A leucine on one helix of the target, an HTH tetR-type domain-containing protein, lay at the heart of the site, with a short loop just beyond it and a second helix alongside. The binder set against this surface was a nanobody.

Target sequence: MTPEPIERPAEAEATRRVGRPRRDQHELLAAAAAVFVEHGVDAPVRVIAARAGVGMGTIYRHFPTRAELVVAVYRHQVEACAEAGPRLLAESATAEAALRAWVALFVEFLVTKHGLAGALRGDNAGSDALHGYFVDRLVPVCGSLLDAARAERGPSSAGQPVVNGYSLLKGIGNLCIGAAGDSDYDADQLVQALVSGALAGISST

Starting nanobody: QLQLVESGGGLVQAGGSMRLSCAASRNIDDYIMGWHRQAPGKQRELVAKILDEKEFYADSVKGRFTISRDNTKNTVYLQMNSLKVEDTAVYYCAAVPLSNFRYYWGQGTQVTVSS

Co-folded model of the target and the binder:
Amino acid sequence: MTPEPIERPAEAEATRRVGRPRRDQHELLAAAAAVFVEHGVDAPVRVIAARAGVGMGTIYRHFPTRAELVVAVYRHQVEACAEAGPRLLAESATAEAALRAWVALFVEFLVTKHGLAGALRGDNAGSDALHGYFVDRLVPVCGSLLDAARAERGPSSAGQPVVNGYSLLKGIGNLCIGAAGDSDYDADQLVQALVSGALAGISST
Amino acid sequence: QLQLVESGGGLVQAGGSMRLSCAASRNIDDYIMGWHRQAPGKQRELVAKILDEKEFYADSVKGRFTISRDNTKNTVYLQMNSLKVEDTAVYYCAAVPLSNFRYYWGQGTQVTVSS
Repeated sequence: MTPEPIERPAEAEATRRVGRPRRDQHELLAAAAAVFVEHGVDAPVRVIAARAGVGMGTIYRHFPTRAELVVAVYRHQVEACAEAGPRLLAESATAEAALRAWVALFVEFLVTKHGLAGALRGDNAGSDALHGYFVDRLVPVCGSLLDAARAERGPSSAGQPVVNGYSLLKGIGNLCIGAAGDSDYDADQLVQALVSGALAGISST
Repeated sequence: QLQLVESGGGLVQAGGSMRLSCAASRNIDDYIMGWHRQAPGKQRELVAKILDEKEFYADSVKGRFTISRDNTKNTVYLQMNSLKVEDTAVYYCAAVPLSNFRYYWGQGTQVTVSS
């Protein structure tokens, strides 16, 4: 009984959803994400199975096709980034420290997001839906952390315009474009400067 | 609208102990609960916070202060031992819902540590 190829179309796979406990899929998807970062999104399923400590049959039961696996990893990475917000806020000495740590995770996720989105070529509707999911899940976290950091600073300039969470997140993403392979461009430093600027506010006079 | 009411502040001699309480107007299970303080002329600073069983303390109070919560009473506590004059401040209870991180603050309670 040979397992089905993992390359079935995503549309057909959506009608065959497999209900599994999130904890079991969580560990599997984390292993898949790590493999994709290390070996690329075309990495063989065998490498993922080895990393996760499971048989290939376990992976095929959860994700019959590569497209379904890629979508699941993408959603998992977005949820991991979103869930880090509350955790970092609870664990950090200040909300500003939490925001900065979260921004660092988000920057690392942007590299992974690009690779995963590229693996879904030929499915523009699915790729657009994943981007919408990404924005809908992460913008509120970014905005909430930014607002928490401002609340802890106290008033500095009443009534001034402030950068909102969407603009901050989009600005960070734009600063990271073109950073790979350009040693004269320090995107990380600029991202931190942008965060500091968003927290300082703008003089109303 | 979540409301927070601090109690237990007052005057205490250096080396003494004091316990602050913060009663919340609703269930606090999904909140980060915490204590901040503000000394005259200084910025408000974190003292301690708690989510579930995980506690975090500012370095200046580690080993001397203990945060705890009783979710059945919707109350968070700050036990302050080995108090120093530098601990003199208004202490504010804070509640931060995990859903949106919007800070809710109490009115504050004065703690004065005399030498």

All structures and outcomes here were computed from models of the interface, and none was measured. Residues are numbered sequentially along each chain, without an antibody numbering scheme.

That leucine was the target's Leu89. In the starting model, the nanobody's Ile32 in CDR1 rested against it, while Lys49, Leu51, Lys54 and Phe56 in CDR2, with framework Leu46, covered the target from there to Ala93. From CDR3, Asn100, Phe101 and Tyr103 reached the second helix between the target's Ser144 and Glu152. Each candidate was made from the running best and compared with it.

The first candidate changed the nanobody's Phe56 to Trp and was predicted to bind worse. The phenyl ring had lain against the target's Glu91, Ser92 and Ala93, where the helix gives way to the loop. The tryptophan variant could not be placed with confidence, so it is only an inference that the larger indole was too bulky for this turn.

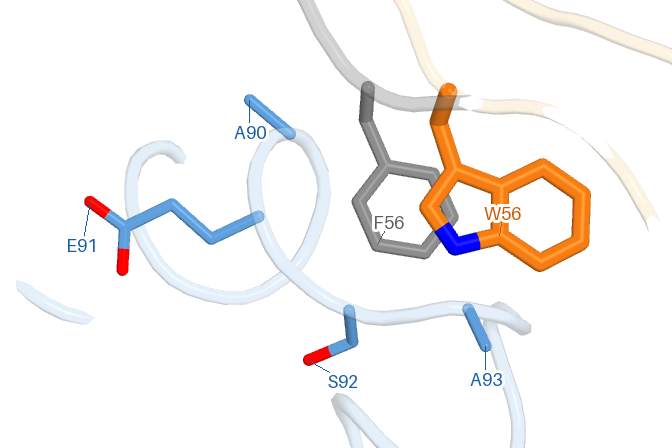
Phe56 to Trp, with the old side chain in gray, the new one in orange and the target's Ala90, Glu91, Ser92 and Ala93 in blue. Here and below, any dashes link polar atoms that lie close in one sampled model; only those that persist from model to model count as bonds in the text.

Changing Asn100 to Gln in CDR3 decreased predicted affinity. Asn100 had made a backbone hydrogen bond to the target's Ser144, and the variant gave no dependable pose. Glutamine keeps the amide and adds just a methylene, so a backbone contact did not readily explain the loss.

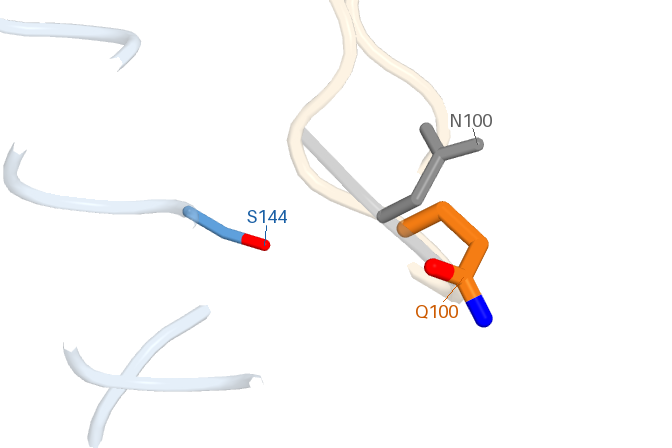
Asn100 to Gln, shown with the target's Ser144.

With Lys49 to Tyr in CDR2, the nanobody ranked far lower. The lysine had hydrogen-bonded to the backbone of the target's Leu89 and Ser92 while leaning on Ala90. The end of a helix typically leaves carbonyl oxygens exposed, and a flexible side chain tipped with a positive charge suits them well. A rigid, neutral phenol probably could not do the same job, though its modelled position was too uncertain to tell.

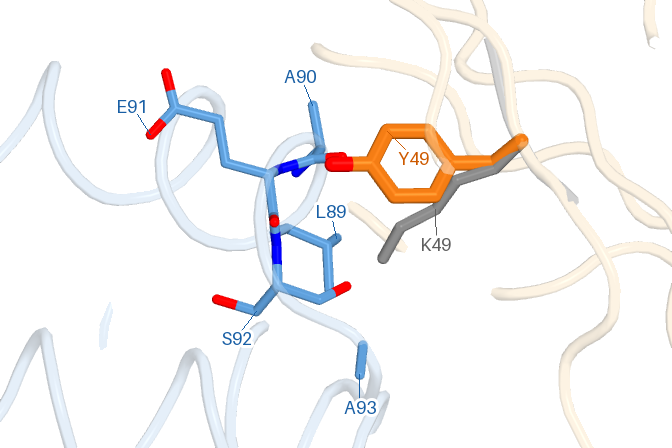
Lys49 to Tyr, overlaid on the earlier pose beside the target's Leu89 through Ala93.

The next candidate combined Phe101 to Asn with Tyr103 to Arg, both in CDR3, and was a much poorer predicted binder. Phe101 had bridged the target's helices, touching Gly85, Pro86 and Leu89 on one and Ser144 and Leu145 on the other. Tyr103 had lain along Ala148 and Glu152, hydrogen-bonding to the glutamate. No reliable complex emerged. A small polar amide seems ill suited to the greasy patch between the helices, but either change could have caused the drop.

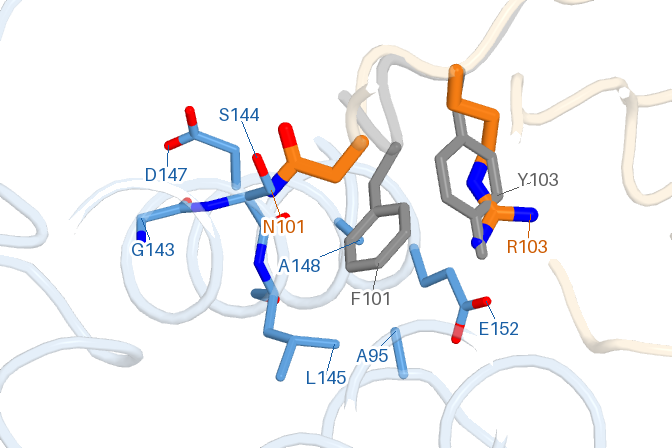
Phe101 to Asn and Tyr103 to Arg, overlaid on the earlier pose near the target's Ser144, Leu145, Ala148 and Glu152.

Ile32 to Phe in CDR1, together with Lys49 to Val, sharply decreased predicted affinity. Ile32 had made nonpolar contact with the target's Leu89 and Ala90, right beside the backbone held by the nanobody's Lys49. A valine side chain cannot donate a hydrogen bond, and phenylalanine may have crowded the helix. With both changed and the pose uncertain, their effects could not be separated.

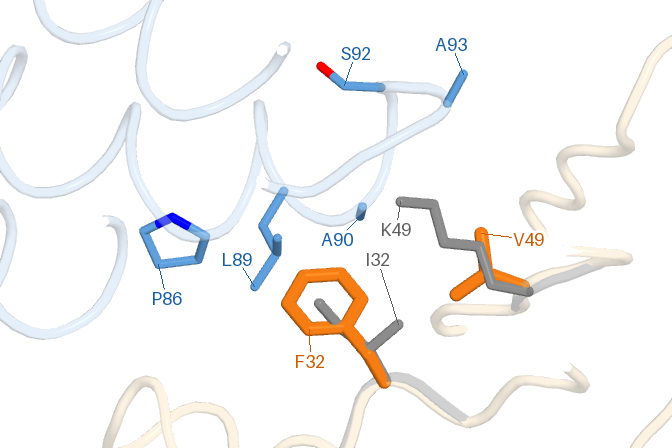
Ile32 to Phe and Lys49 to Val, superposed on the earlier pose with the target's Pro86, Leu89, Ala90 and Ser92.

A candidate carrying Ile32 to Val and Phe56 to Lys ranked lower, leaving the starting design as the running best. The first change trimmed a methyl group from the side chain facing the target's Leu89 and Ala90, and the second put a flexible cation where a ring had covered Glu91 through Ala93. Lysine might in principle have paired with Glu91, but there was no trustworthy pose to show it.

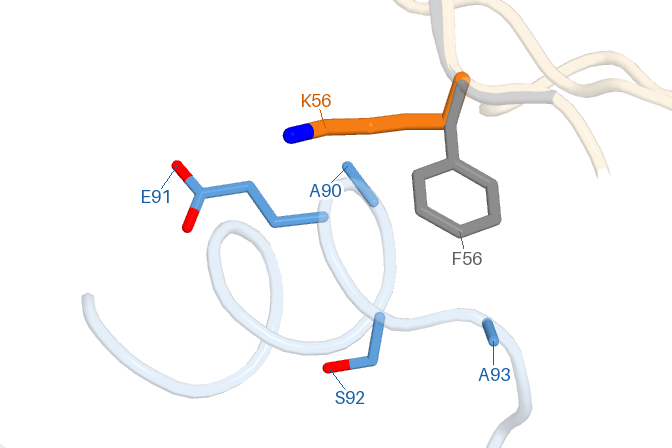
Phe56 to Lys, superposed on the earlier pose with the target's Ala90 through Ala93.

Lys54 to Ile, in CDR2, gave a better predicted binder and became the running best. The lysine had formed a salt bridge with the target's Glu91, whereas isoleucine settled against both Ala90 and Glu91. Salt bridges at a protein surface often contribute little, because both charges are already well solvated. A compact hydrophobic side chain lying on the helix was plausibly worth more.

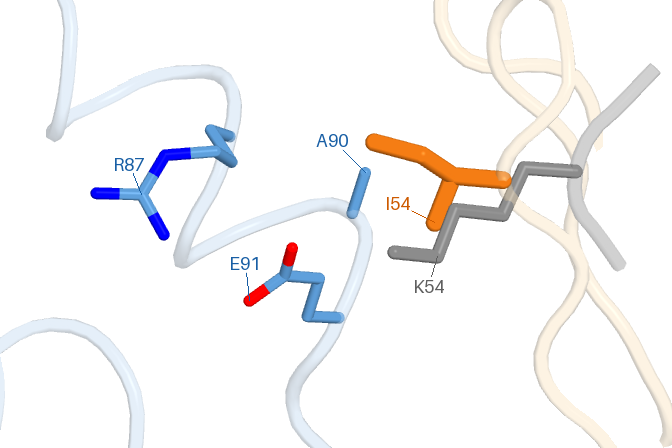
Lys54 to Ile, beside the target's Arg87, Ala90 and Glu91.

On that background, Lys49 to Asn with Tyr103 to His was predicted to bind far worse. The original residues had supplied hydrogen bonds on opposite sides of the site, the lysine to the backbone of the target's Leu89 and Ser92 and the tyrosine to Glu152. Both replacements can form hydrogen bonds, but both are shorter and may have failed to reach. The model did not settle on a clear arrangement.

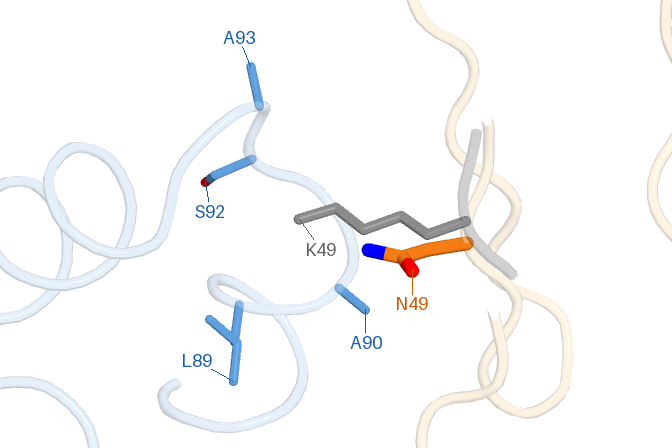
Lys49 to Asn, with the target's Leu89, Ala90, Ser92 and Ala93.

Changing Asn100 to Ser and Phe101 to Trp sent the nanobody much lower in the ranking. These CDR3 neighbours had provided the backbone hydrogen bond to the target's Ser144 and the packing between Leu89 and Leu145. Tryptophan may have been too broad for that space, although the variant's placement was unreliable and the serine could have shared the blame.

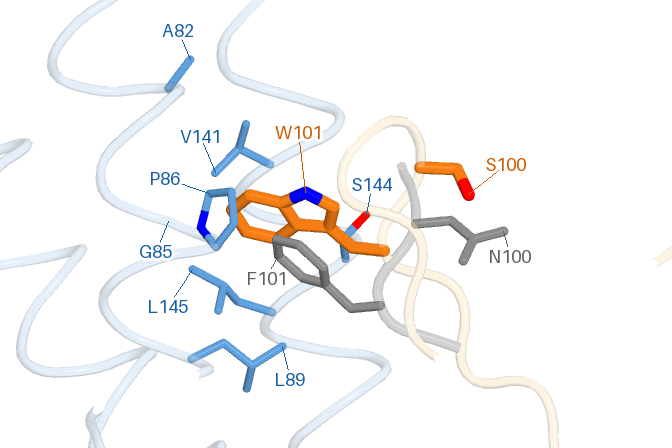
Phe101 to Trp and Asn100 to Ser, among the target's Gly85, Pro86, Leu89, Val141, Ser144 and Leu145.

When the change was Ile54 to Leu, predicted affinity decreased, and isoleucine stayed. Where isoleucine had rested on the target's Ala90 and Glu91, leucine only grazed Glu91. The two are isomers, so hydrophobicity alone was apparently not enough. Branching at the beta carbon probably put the bulk of isoleucine where the helix could meet it.

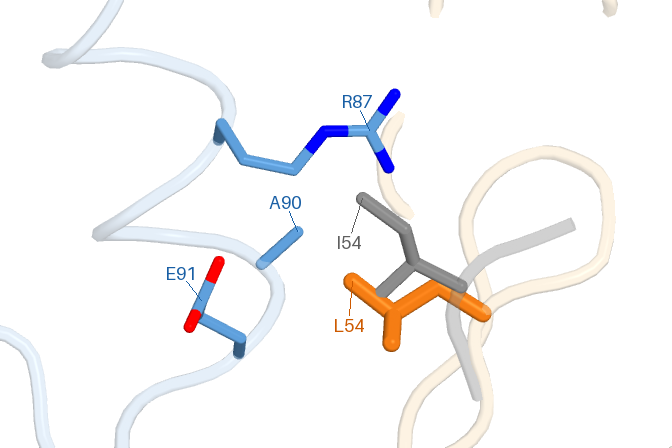
Ile54 to Leu, near the target's Arg87, Ala90 and Glu91.

Leu51 to Ile in CDR2 and Phe101 to Met in CDR3 together increased predicted affinity, and both were carried forward. Ile51 touched the target's Ala90 just as leucine had. Met101 kept all the partners of the phenyl ring and added Val141, suggesting that a slender, flexible chain reached farther between the helices.

The rest of the interface shifted too. The nanobody's His36, Arg44 and Tyr103 picked up contacts with the target's Glu152, Gly154 and Ala151, respectively. Meanwhile its Leu46 left the target's Ala93, and its Lys49 and Ile54 no longer pressed on Ala90. Methionine offered the more visible explanation, but neither change was tested alone.

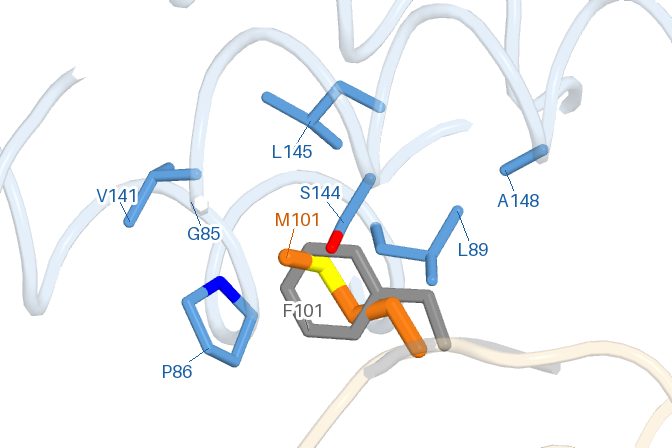
Phe101 to Met, surrounded by the target's Gly85, Pro86, Leu89, Val141, Ser144 and Leu145.

Met101 to Val made a far poorer predicted binder. Methionine had stretched from the target's Gly85, Pro86 and Leu89 across to Val141, Ser144 and Leu145, and with valine no convincing pose was found. Valine is also nonpolar, so the likely problem was its short, branched shape, which lacks the reach of either methionine or phenylalanine.

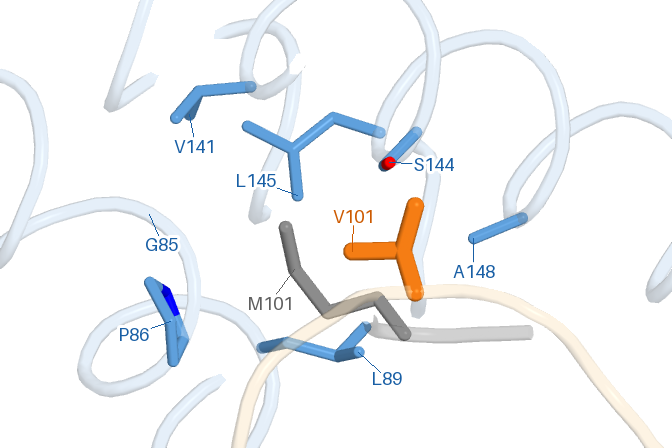
Met101 to Val, overlaid on the earlier pose with the target's Pro86, Leu89, Val141 and Leu145.

The candidate with Phe56 to Val ranked higher and took over as the running best. By this stage the phenyl ring had been touching only the target's Ala93, and valine lay against Glu91 instead. The nanobody's Ile54 regained its packing on Ala90 and Glu91, while its Ile51 lost contact with Ala90 and its Arg44 with Gly154. A smaller side chain may have let this part of CDR2 sit more snugly on the helix end, which would also fit the earlier result with tryptophan.

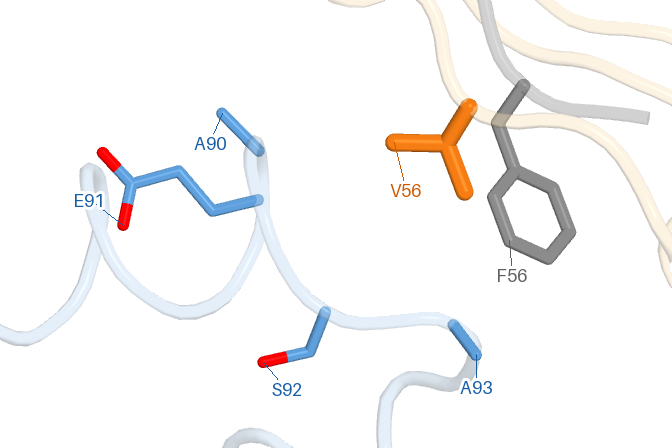
Phe56 to Val, alongside the target's Ala90, Glu91, Ser92 and Ala93.

Pairing Lys49 to Thr with Tyr103 to Asn brought a large decrease in predicted affinity. Lys49 had still been bonded to the backbone of the target's Leu89 and Ser92, and Tyr103 had covered Ala148, Ala151 and Glu152 while keeping its hydrogen bond. Small polar residues presumably offered neither the reach of the lysine nor the flat surface of the ring. The pose was uncertain, as was each change's share of the loss.

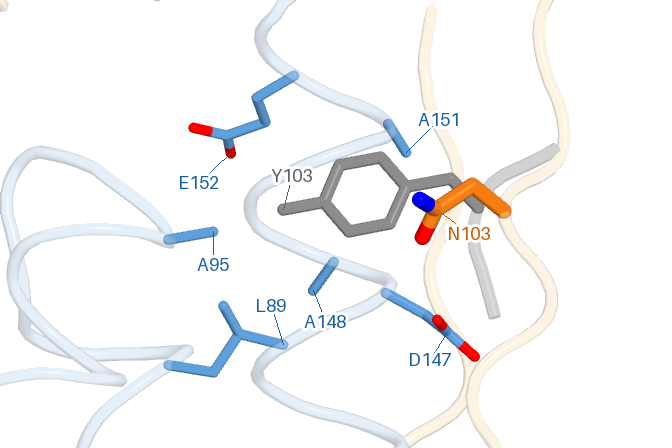
Tyr103 to Asn, laid over the earlier pose near the target's Ala148, Ala151 and Glu152.

Val96 to Tyr, near the start of CDR3, was predicted to bind much worse. Valine had made only glancing contact with the target's Leu89, so lost packing hardly accounted for the result, and the tyrosine variant had no well-defined pose. Perhaps there was no room for a large ring, or it disturbed the loop that presents the nanobody's Met101 and Tyr103.

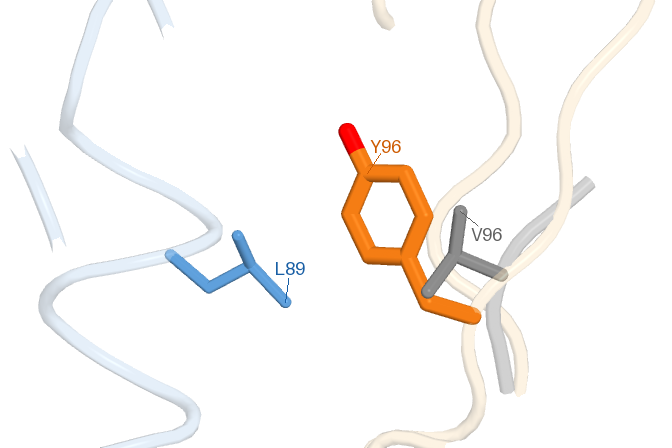
Val96 to Tyr, next to the target's Leu89.

A single change of Lys49 to Ala ranked far below the running best. Alanine removed the ammonium group that had bonded to the backbone of the target's Leu89 and Ser92, along with most of the chain carrying it, and the nanobody could no longer be placed reliably. Since alanine is unlikely to clash with anything, this pointed to the loss of something the lysine itself provided.

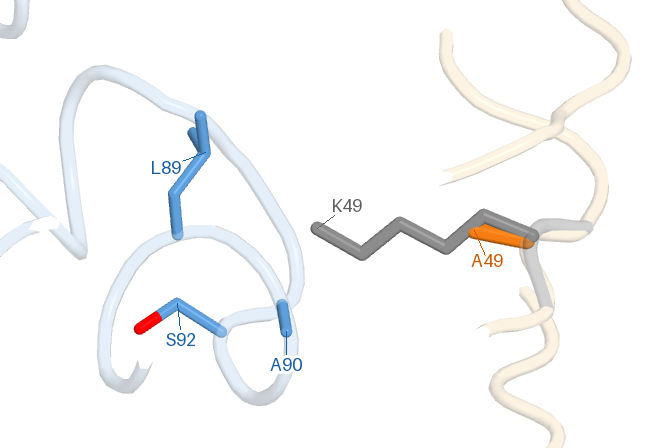
Lys49 to Ala, laid over the earlier pose with the target's Leu89, Ala90 and Ser92.

After Lys49 to Met, predicted affinity fell steeply. Methionine roughly mimics the long, unbranched stem of lysine, but it has no charge and cannot donate hydrogen bonds to the target's Leu89 and Ser92. Although the variant yielded no secure pose, the result argued that the charged tip was what mattered, in keeping with every other replacement at this position.

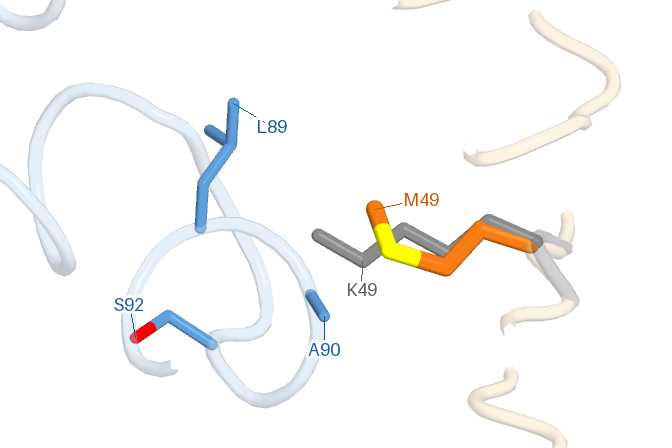
Lys49 to Met, superposed on the earlier pose beside the target's Leu89, Ala90 and Ser92.

Asn100 to Gln, made this time on the updated running best, produced a poorer predicted binder. The backbone hydrogen bond to the target's Ser144 survived, but over in CDR2 the nanobody's Ile54 lost its contacts with Ala90 and Glu91. That may reflect a small shift of the whole nanobody, since nothing in the local contacts explained the preference for asparagine.

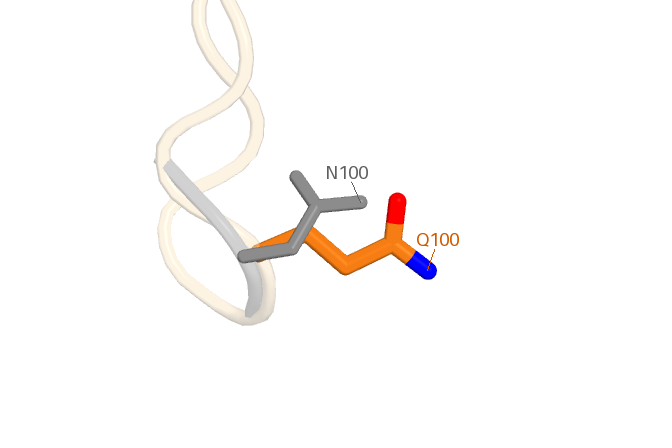
Asn100 to Gln, with no target residue near enough to be drawn.

The best design overall was therefore the one that combined Leu51 to Ile, Lys54 to Ile, Phe56 to Val and Phe101 to Met. It was predicted to bind far better than the start, and its interface was modelled with confidence.

Final nanobody: QLQLVESGGGLVQAGGSMRLSCAASRNIDDYIMGWHRQAPGKQRELVAKIIDEIEVYADSVKGRFTISRDNTKNTVYLQMNSLKVEDTAVYYCAAVPLSNMRYYWGQGTQVTVSS

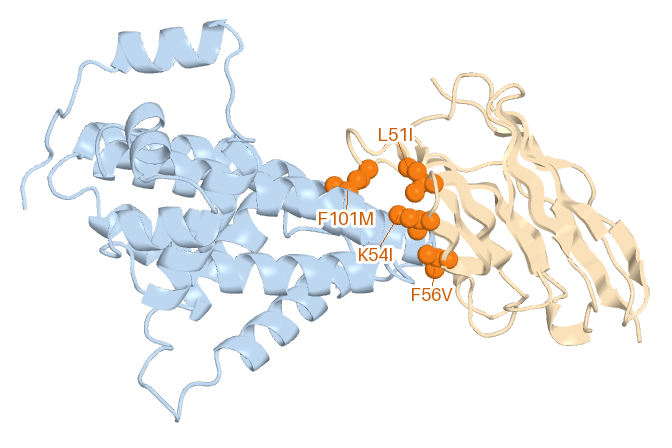
The whole final complex, with the target in pale blue, the nanobody in pale orange and the side chains that differ from the start as orange spheres.

Against this target, the predictions favored a binder anchored by lysine at position 49, hydrogen-bonding to the backbone of the target's Leu89 and Ser92, and by a long nonpolar side chain at 101, lying between the helices. The best design had methionine there, in company with Ile51. Along the target's Ala90 and Glu91, the preference was for compact, beta-branched hydrophobic residues, isoleucine at 54 and valine at 56, even at the cost of a salt bridge. On the second helix, the nanobody kept Asn100 at the target's Ser144 and Tyr103 across Ala148, Ala151 and Glu152, while its Ile32 stayed on Leu89 and Ala90 of the first. Positions 32 and 103 were only ever changed alongside others, so their needs were less certain. The nanobody's Leu98 and Trp105 completed the interface, against the target's Pro86 and Ala151, respectively.

The predictions weighed most heavily against replacing the nanobody's Lys49, shortening position 101 to valine and putting tyrosine at 96. They also disfavored tryptophan at 56, leucine at 54 and glutamine at 100, where even a close chemical relative of the existing residue ranked lower.